Side-chain substitutions in a minibinder against guanine deaminase

The target is guanine deaminase from Streptomyces, or possibly one domain of it. Its site combines exposed strands, their neighboring loops and an arginine from a helix.

Target sequence: MRLAVEQARRNPAFPFGAVIVAVRTGEILASGVNATEDSPVLHGEVAAMNDYVRRHGNHGWAGTTLYTTGEPCPMCVSAMAWADLRRVVWGSSIEEIRRTGIHQMALSAREAAACARSFYSPDMFLGGVLADCTDRLFQEARRLRRRGAGAARFGREGM

Starting minibinder, 66 residues: RNEAYIFISEEMTKEDVSDLLNEAFSILRDNGDKGMNFIFEYESDDIDPEVRELVKEMLEEYLRDQ

Computed backbone of the complex, before any changes:
């Protein structure tokens, strides 16, 4: 989890950081941070999954754990379901992230995964891990975004 | 919300379940906060009673060590 937090510091205004780790060895296989200014689908989780494919190919997902600073949104859970990525650990909840002024779909990661149960059965979804740290990341990000708000900037919402 | 969701399928052996729970508890010890709510979902009612008992025993042991 601490390495996902380190990734999040690369985008302090939208601190969604993720790492993908090998279950058997603990080796860090891939990483990512929110890059929605490059593409609206590049949440930290999707960026890490794209990095995984680039480094290791499109296989072996079931032997990995994805750590992320924020509860994955329905889009990211759908990506995990298609990949058969079965183990997810996150810090801050969707509700807590929304309270910091970032748009969130009101559907939990567990609920989103349940919608895919016909082809996707996760092993574990662990939420609230290091949440005191990750909640502070999102609170600080709110302060950074509010400082920039006087510049009338738009287009970086929904992560 | 401090929620630990664990899904146990019919294909899992007792060893598979033990490995999964040990990993989850290791992550929570190393990174997690107190007051984690555990949710165990079993794929069906046909899950071996010994697996259900193993889950209960491992959870109780984890909670004692907190």
């Amino acid at each position: 989890m601490r390495l996902a937090v380190e990734q999040a510091r690369r985008n302090p205004a939208f601190p969604f950081g993720a790492v993908i780790v090998a279950v058997r060895t603990g080796e860090i296989l891939a990483s990512g941070v929110n890059a929605t200014e490059d593409s609206p689908v590049l949440h930290g989780e999707v960026a890490a999954m794209n990095d995984y494919v680039r480094r290791h190919g499109n296989h072996g997902w079931a032997g990995t754990t994805l750590y992320t600073t924020g509860e994955p949104c329905p889009m990211c859970v759908s990506a995990m379901a298609w990949a058969d990525l079965r183990r997810v650990v996150w810090g801050s909840s969707i509700e807590e992230i929304r309270r910091t002024g970032i748009h969130q779909m009101a559907l939990s990661a567990r609920e989103a995964a349940a919608c895919a149960r016909s082809f996707y059965s996760p092993d574990m979804f662990l939420g609230g891990v290091l949440a005191d740290c990750t909640d502070r990341l999102f609170q600080e990000a709110r302060r950074l975004r509010r400082r920039g708000a006087g510049a009338a900037r738009f287009g970086r919402e929904g992560m | 919300r401090n929620e630990a969701y664990i899904f146990i399928s019919e294909e899992m052996t007792k060893e598979d379940v033990s490995d999964l729970l040990n990993e989850a508890f290791s992550i929570l010890r190393d990174n997690g906060d107190k007051g984690m709510n555990f949710i165990f979902e079993y794929e069906s009612d046909d899950i071996d009673p010994e697996v259900r008992e193993l889950v209960k025993e491992m959870l109780e042991e984890y909670l004692r060590d907190q």

The binder's first strand pairs with the target backbone from Asp123 to Gly127, while its first helix covers a patch that includes target Val23, Arg87, Met124 and Leu126. All structures and outcomes here come from computation, not measurement. Each candidate is compared with the reference, the best design so far, beginning with the starting sequence.

Should I6K go into the affinity-maturation round? Prediction: No; it seems to undermine binding severely. Binder Ile6, in the first strand, only grazes target Asp123 and Met124, and lysine leaves the complex without a reliable model. Such light contact does not explain the loss, although isoleucine may support the binder's own fold.

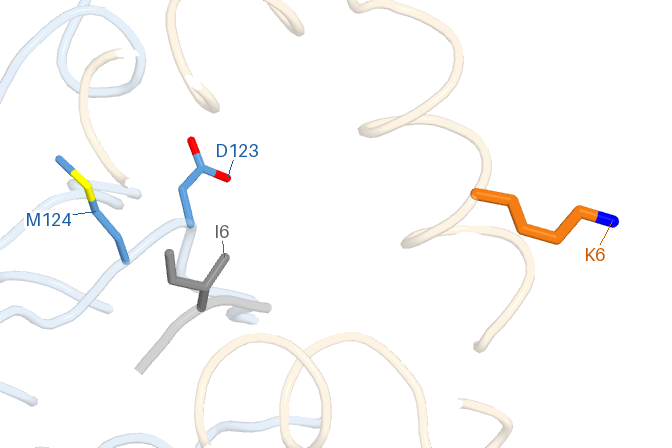
I6K laid onto the reference pose near target Asp123 and Met124, with the old side chain gray, the new one orange and target residues blue. Throughout, dashed lines are the polar contacts of just the one model drawn; the text counts only contacts that most of the models share.

Would E23W likely compromise the binder's hold on the target? Prediction: Yes, it likely would. Glu23, on the binder helix, hydrogen-bonds to target Thr65, forms a salt bridge with Arg87 and lies against Val23 and Met124. Tryptophan touches Thr65, Arg87 and Met124 but makes neither polar link, suggesting that bulk alone cannot replace them.

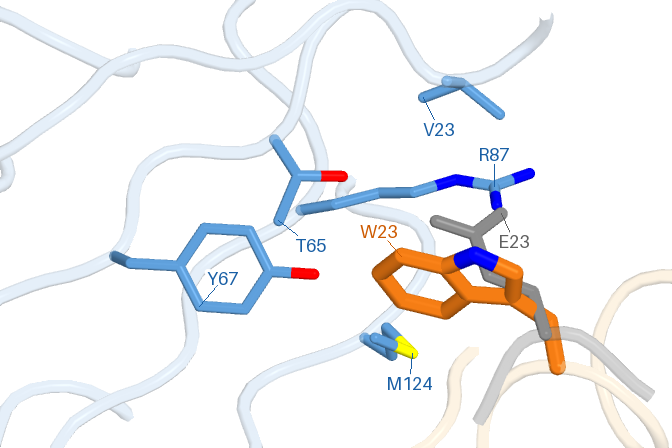
E23W among target Val23, Thr65, Arg87 and Met124.

Do F7Q and L28W together make this a weaker binder? Prediction: Yes, much weaker. In the binder strand, Gln7 keeps the backbone bond to target Asp123 but trades packing against Ser121 for a hydrogen bond. On the helix, Trp28 extends leucine's contact with target Leu126 to Gly128 and Val129. Binder Glu3 loses its backbone bond to target Gly127, and binder Tyr5 its packing against target Phe125. Disturbed strand pairing may be the cost, but neither substitution can be singled out.

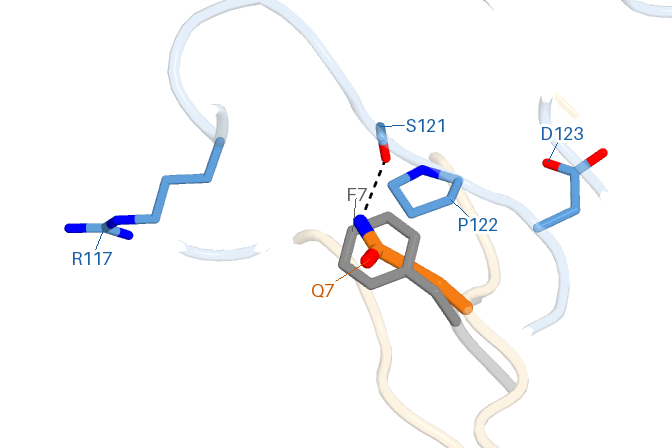
F7Q beside target Ser121, Pro122 and Asp123.

Does A4I damage binding to the target? Prediction: It does; binding suffers. Binder Ala4, in the first strand, brushes target Phe125 and Leu126. Isoleucine rests against Leu126 and the binder helix gains contacts too, so the contacts leave the loss unexplained.

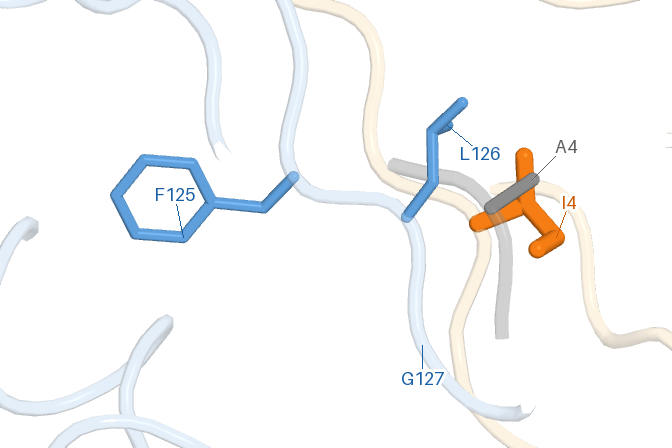
A4I beside target Phe125, Leu126 and Gly127.

Should L20M be taken into affinity maturation? Prediction: Optional; binding seems unaffected. Leu20, on the binder helix, lies against target Asp123 and Met124, while methionine keeps only Asp123. A similarly sized nonpolar side chain appears adequate, and the reference stays.

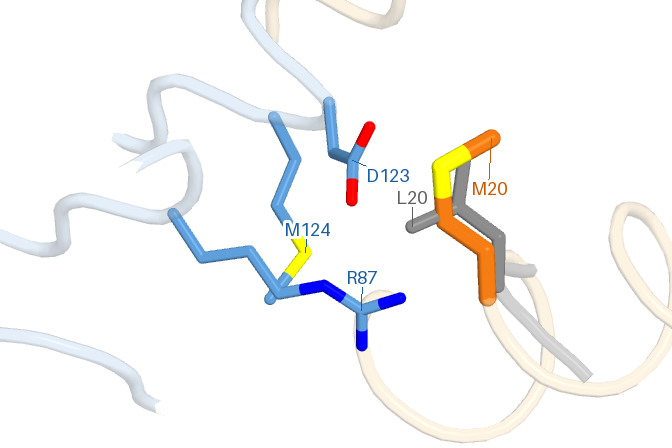
L20M near target Arg87, Asp123 and Met124.

Would I6H likely loosen the binder's hold? Prediction: Yes, severely. Histidine replaces the binder isoleucine that skims target Asp123 and Met124, and no dependable bound arrangement emerges. Together with lysine, this suggests that the strand needs a nonpolar residue here.

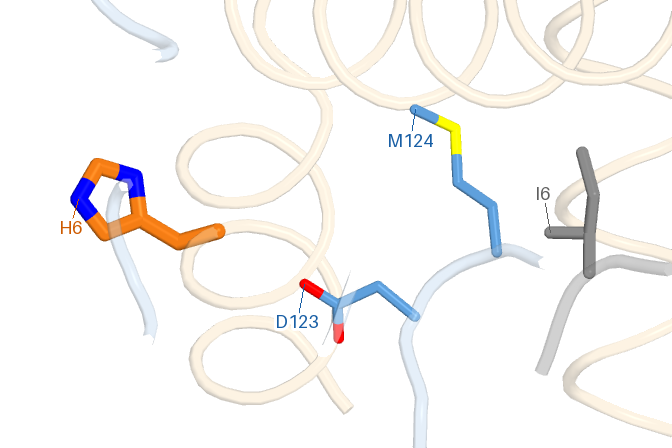
I6H laid onto the reference pose near target Asp123 and Met124.

Does R1T make this a weaker binder? Prediction: No, binding is essentially unchanged. Arg1, in the binder's terminal loop, hardly reaches target Ser93, Gly127 and Gly128, and threonine makes no lasting contact. There seems little to lose, and the reference stands.

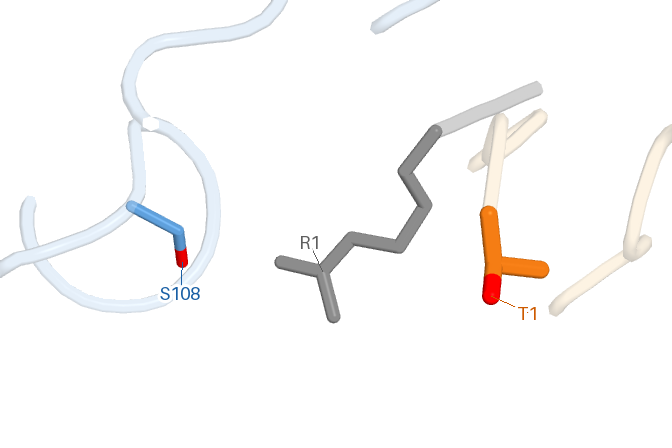
R1T with target Ser108.

Do E23D and I27F together damage binding? Prediction: They do; binding suffers greatly. On the binder helix, Asp23 keeps the salt bridge to target Arg87 but loses glutamate's packing and hydrogen bond. Binder Ile27 fits against target Tyr67, Val89 and Leu126, whereas phenylalanine meets Tyr67 and Val129. Both positions give up contacts, so this pair alone cannot assign the blame.

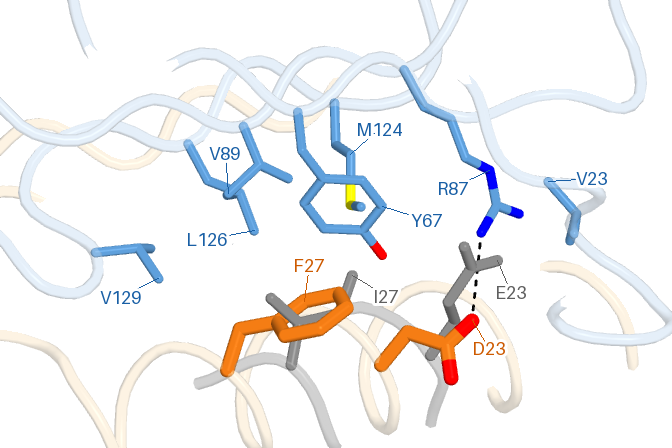
E23D and I27F among target Tyr67, Arg87, Val89, Leu126 and Val129.

Should A4Y and I27H go into the affinity-maturation round together? Prediction: No; they seem to undermine binding severely, leaving no trustworthy model of the complex. Tyrosine puts a large ring where binder Ala4 just reaches target Phe125 and Leu126. Histidine puts a polar ring where binder Ile27 meets the target's hydrophobic patch. Either or both could be responsible.

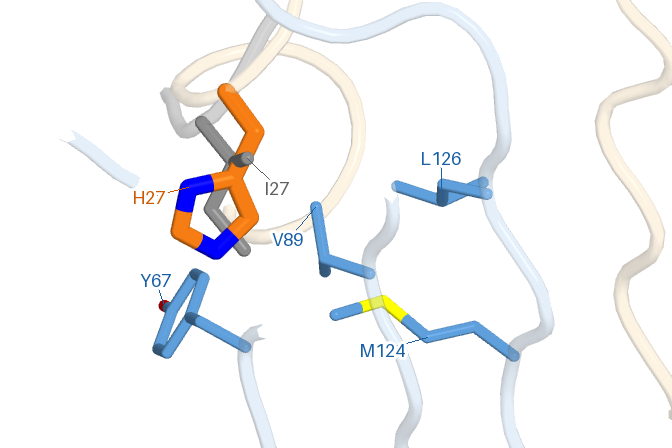
I27H near target Tyr67, Val89, Met124 and Leu126.

Would E23D alone likely compromise the hold? Prediction: Unlikely; the hold probably stays the same, and so does the reference. Of glutamate's contacts, binder Asp23 retains only the salt bridge to target Arg87, which apparently suffices. This points to I27F as the harmful member of the earlier pair, perhaps because its ring fits poorly against target Val89 and Leu126.

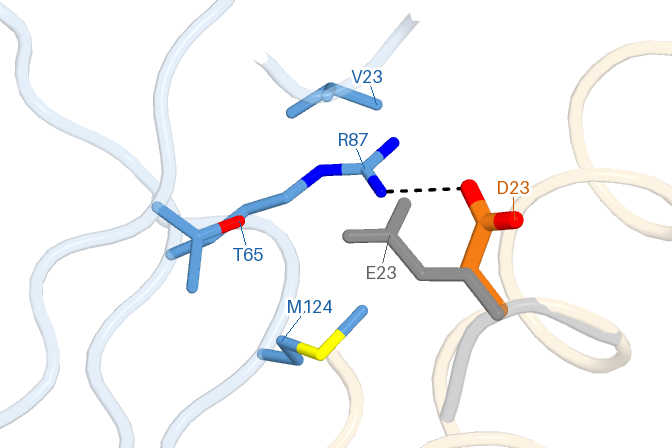
E23D among target Val23, Thr65, Arg87 and Met124.

Does E23Y make this a weaker binder? Prediction: No, a stronger one. Binder Tyr23 gives up the salt bridge to target Arg87, but lies against Val23, Thr65, Arg87 and Met124 and preserves a hydrogen bond to Thr65. Binder Asn31 also gains contact with target Leu130. Tyrosine may succeed by combining ring packing with a polar link, which tryptophan does not form here. This candidate becomes the reference.

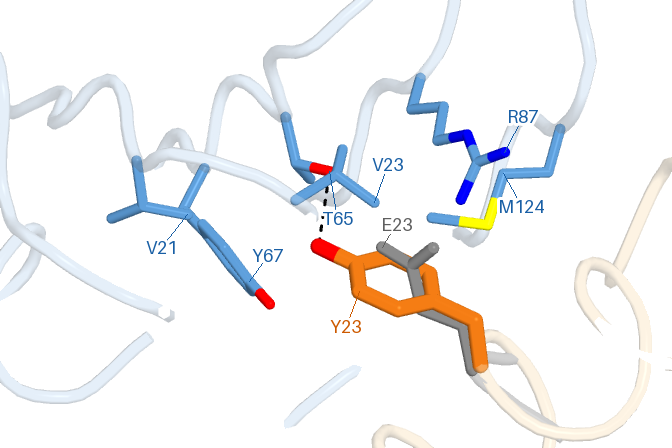
E23Y among target Val23, Thr65, Tyr67, Arg87 and Met124.

Does M36S damage binding? Prediction: It doesn't; binding is stable. Met36, in a binder loop, only brushes target Gly127, and serine has no persistent contact. Binder Glu3 loses its salt bridge to target Arg110 at no evident cost. The reference is kept.

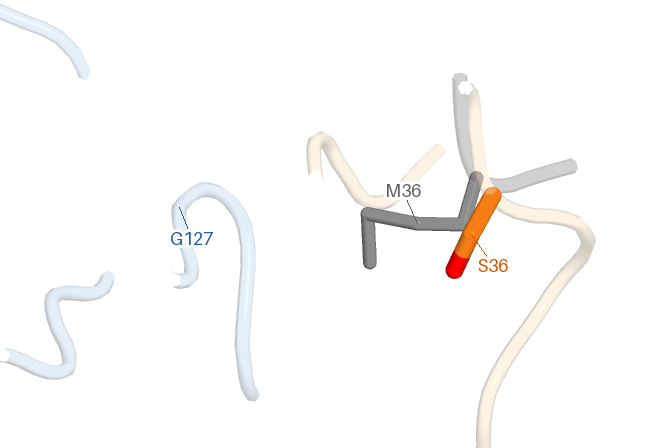
M36S near target Gly127.

Should F7M and Y23V go forward together into affinity maturation? Prediction: No; they seem to undermine binding. Binder Met7 retains the backbone bond to target Asp123 but no longer rests against Ser121. Valine at binder position 23 scarcely reaches target Arg87 and Met124 and cannot hydrogen-bond to Thr65 through its side chain. Losing either aromatic ring could matter.

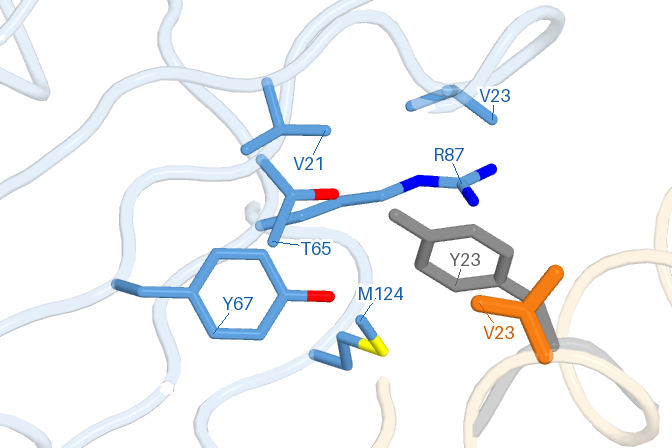
Y23V facing target Val23, Thr65, Arg87 and Met124.

Would E3D with Y23E likely compromise the hold? Prediction: Yes, probably. In the binder strand, Asp3 keeps the backbone bond to target Gly127 but loses the salt bridge to Arg110. Binder Glu23 recovers its bridge to target Arg87 while packing less widely than tyrosine. Undoing E23Y could account for the loss, so the effect of E3D remains uncertain.

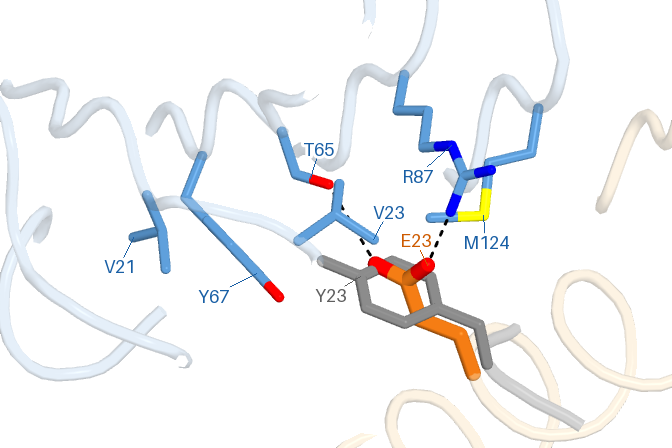
Y23E among target Val23, Thr65, Arg87 and Met124.

Do R1G and S9K together make this a weaker binder? Prediction: No, a stronger one. Binder Gly1, like arginine, stays at the fringe of the site. Ser9, in a binder loop, has no regular target partner, whereas lysine forms a salt bridge with target Asp123, lies against Ser121 and hydrogen-bonds to its backbone. Binder Phe7 shifts from target Ser121 onto Arg110, Pro122 and Asp123, while binder Glu3 loses its salt bridge. Lysine's links plausibly outweigh repulsion from nearby target Arg86, although neither substitution is tested alone. Both enter the reference.

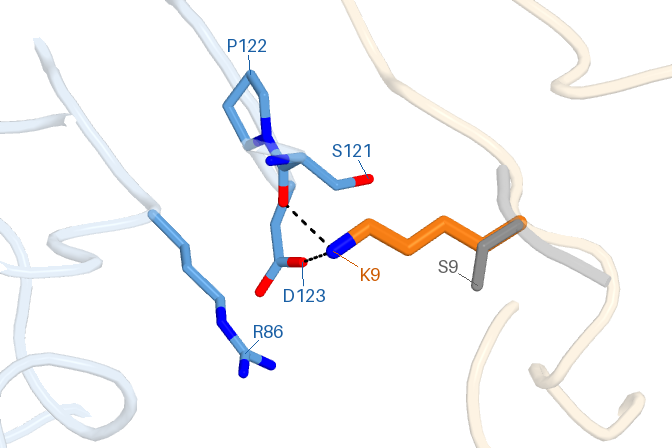
S9K near target Arg86, Ser121, Pro122 and Asp123.

Does M36F harm binding? Prediction: It doesn't; binding holds steady. Binder Met36 grazes target Gly127 and Val129, while phenylalanine settles against Gly128 and Val129. The extra packing brings no clear benefit, so the reference keeps methionine.

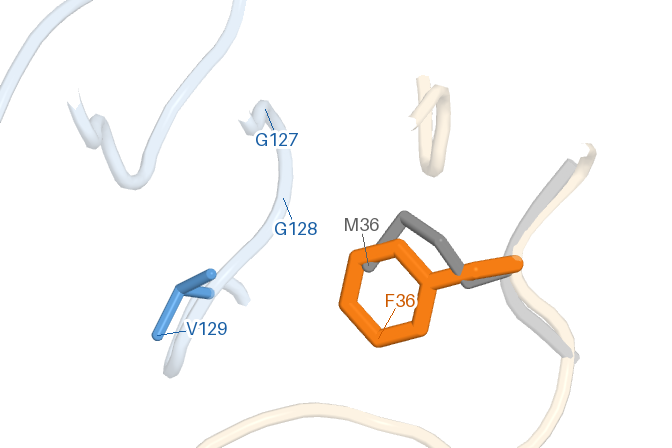
M36F beside target Gly127, Gly128 and Val129.

Should D33M go into the affinity-maturation round? Prediction: Yes; it seems to boost binding. Asp33, in a binder loop, touches target Val129 and hydrogen-bonds to the backbone of Leu130. Methionine keeps only the Val129 contact, but binder Leu28 now meets target Leu126, and binder Asn31 meets target Leu130. A nonpolar side chain may suit this hydrophobic stretch better than a charge that must shed water. D33M joins the reference.

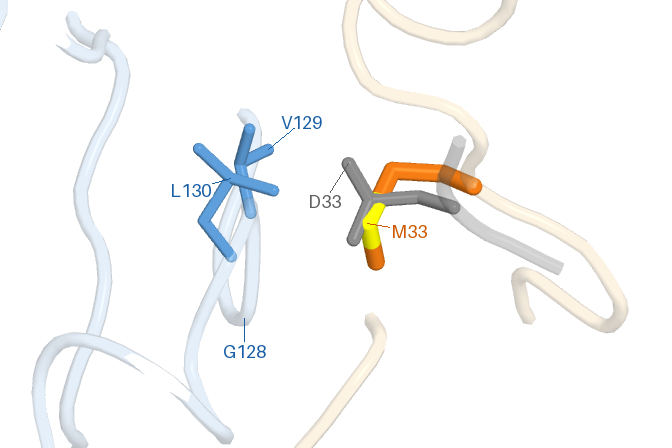
D33M beside target Gly128, Val129 and Leu130.

Would F7Y likely compromise the hold? Prediction: Unlikely; the hold probably stays the same. Binder Tyr7 keeps phenylalanine's backbone bond to target Asp123 and its packing from Pro122 to Met124, but loses contact with Arg110 and Phe125. Either ring seems to serve, and the reference is unchanged.

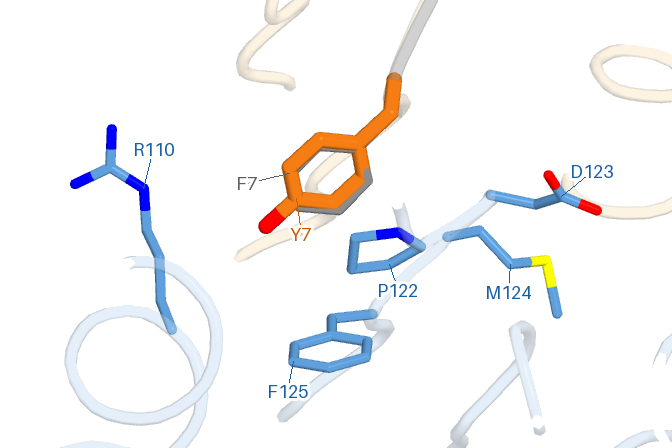
F7Y among target Arg110, Pro122, Asp123, Met124 and Phe125.

The best design overall carries R1G, S9K, E23Y and D33M. It is predicted to bind far better than the start, with a confidently modelled interface.

Final sequence: GNEAYIFIKEEMTKEDVSDLLNYAFSILRDNGMKGMNFIFEYESDDIDPEVRELVKEMLEEYLRDQ

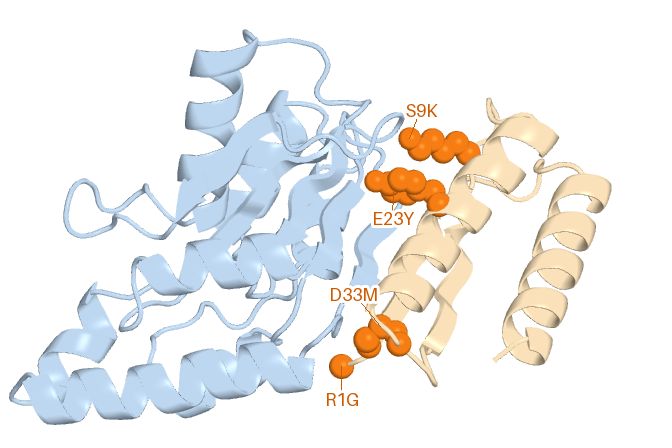
The final complex, with the target pale blue, the binder pale orange and the substitutions R1G, S9K, E23Y and D33M as orange spheres.

Against this target, the predictions favor a binder strand whose positions 3, 5 and 7 pair with the backbone of target Gly127, Phe125 and Asp123, with aromatic rings retained at 5 and 7. On the binder helix, they favor tyrosine at 23, packing against target Arg87 and Met124 while hydrogen-bonding to Thr65, and isoleucine at 27 against target Tyr67, Val89 and Leu126. In the binder loops, they favor nonpolar methionine at 33 beside target Val129 and, tested only alongside Gly1, lysine at 9 beside target Asp123.

Binder positions 1, 20 and 36 tolerate the substitutions tried. The predictions argue against polar or charged replacements for binder Ile6, isoleucine in place of the small Ala4, and tryptophan at 23. With less certainty, because the evidence comes from paired substitutions, they also disfavor rings at 27, tryptophan at 28 and removal of the aromatic ring at 7.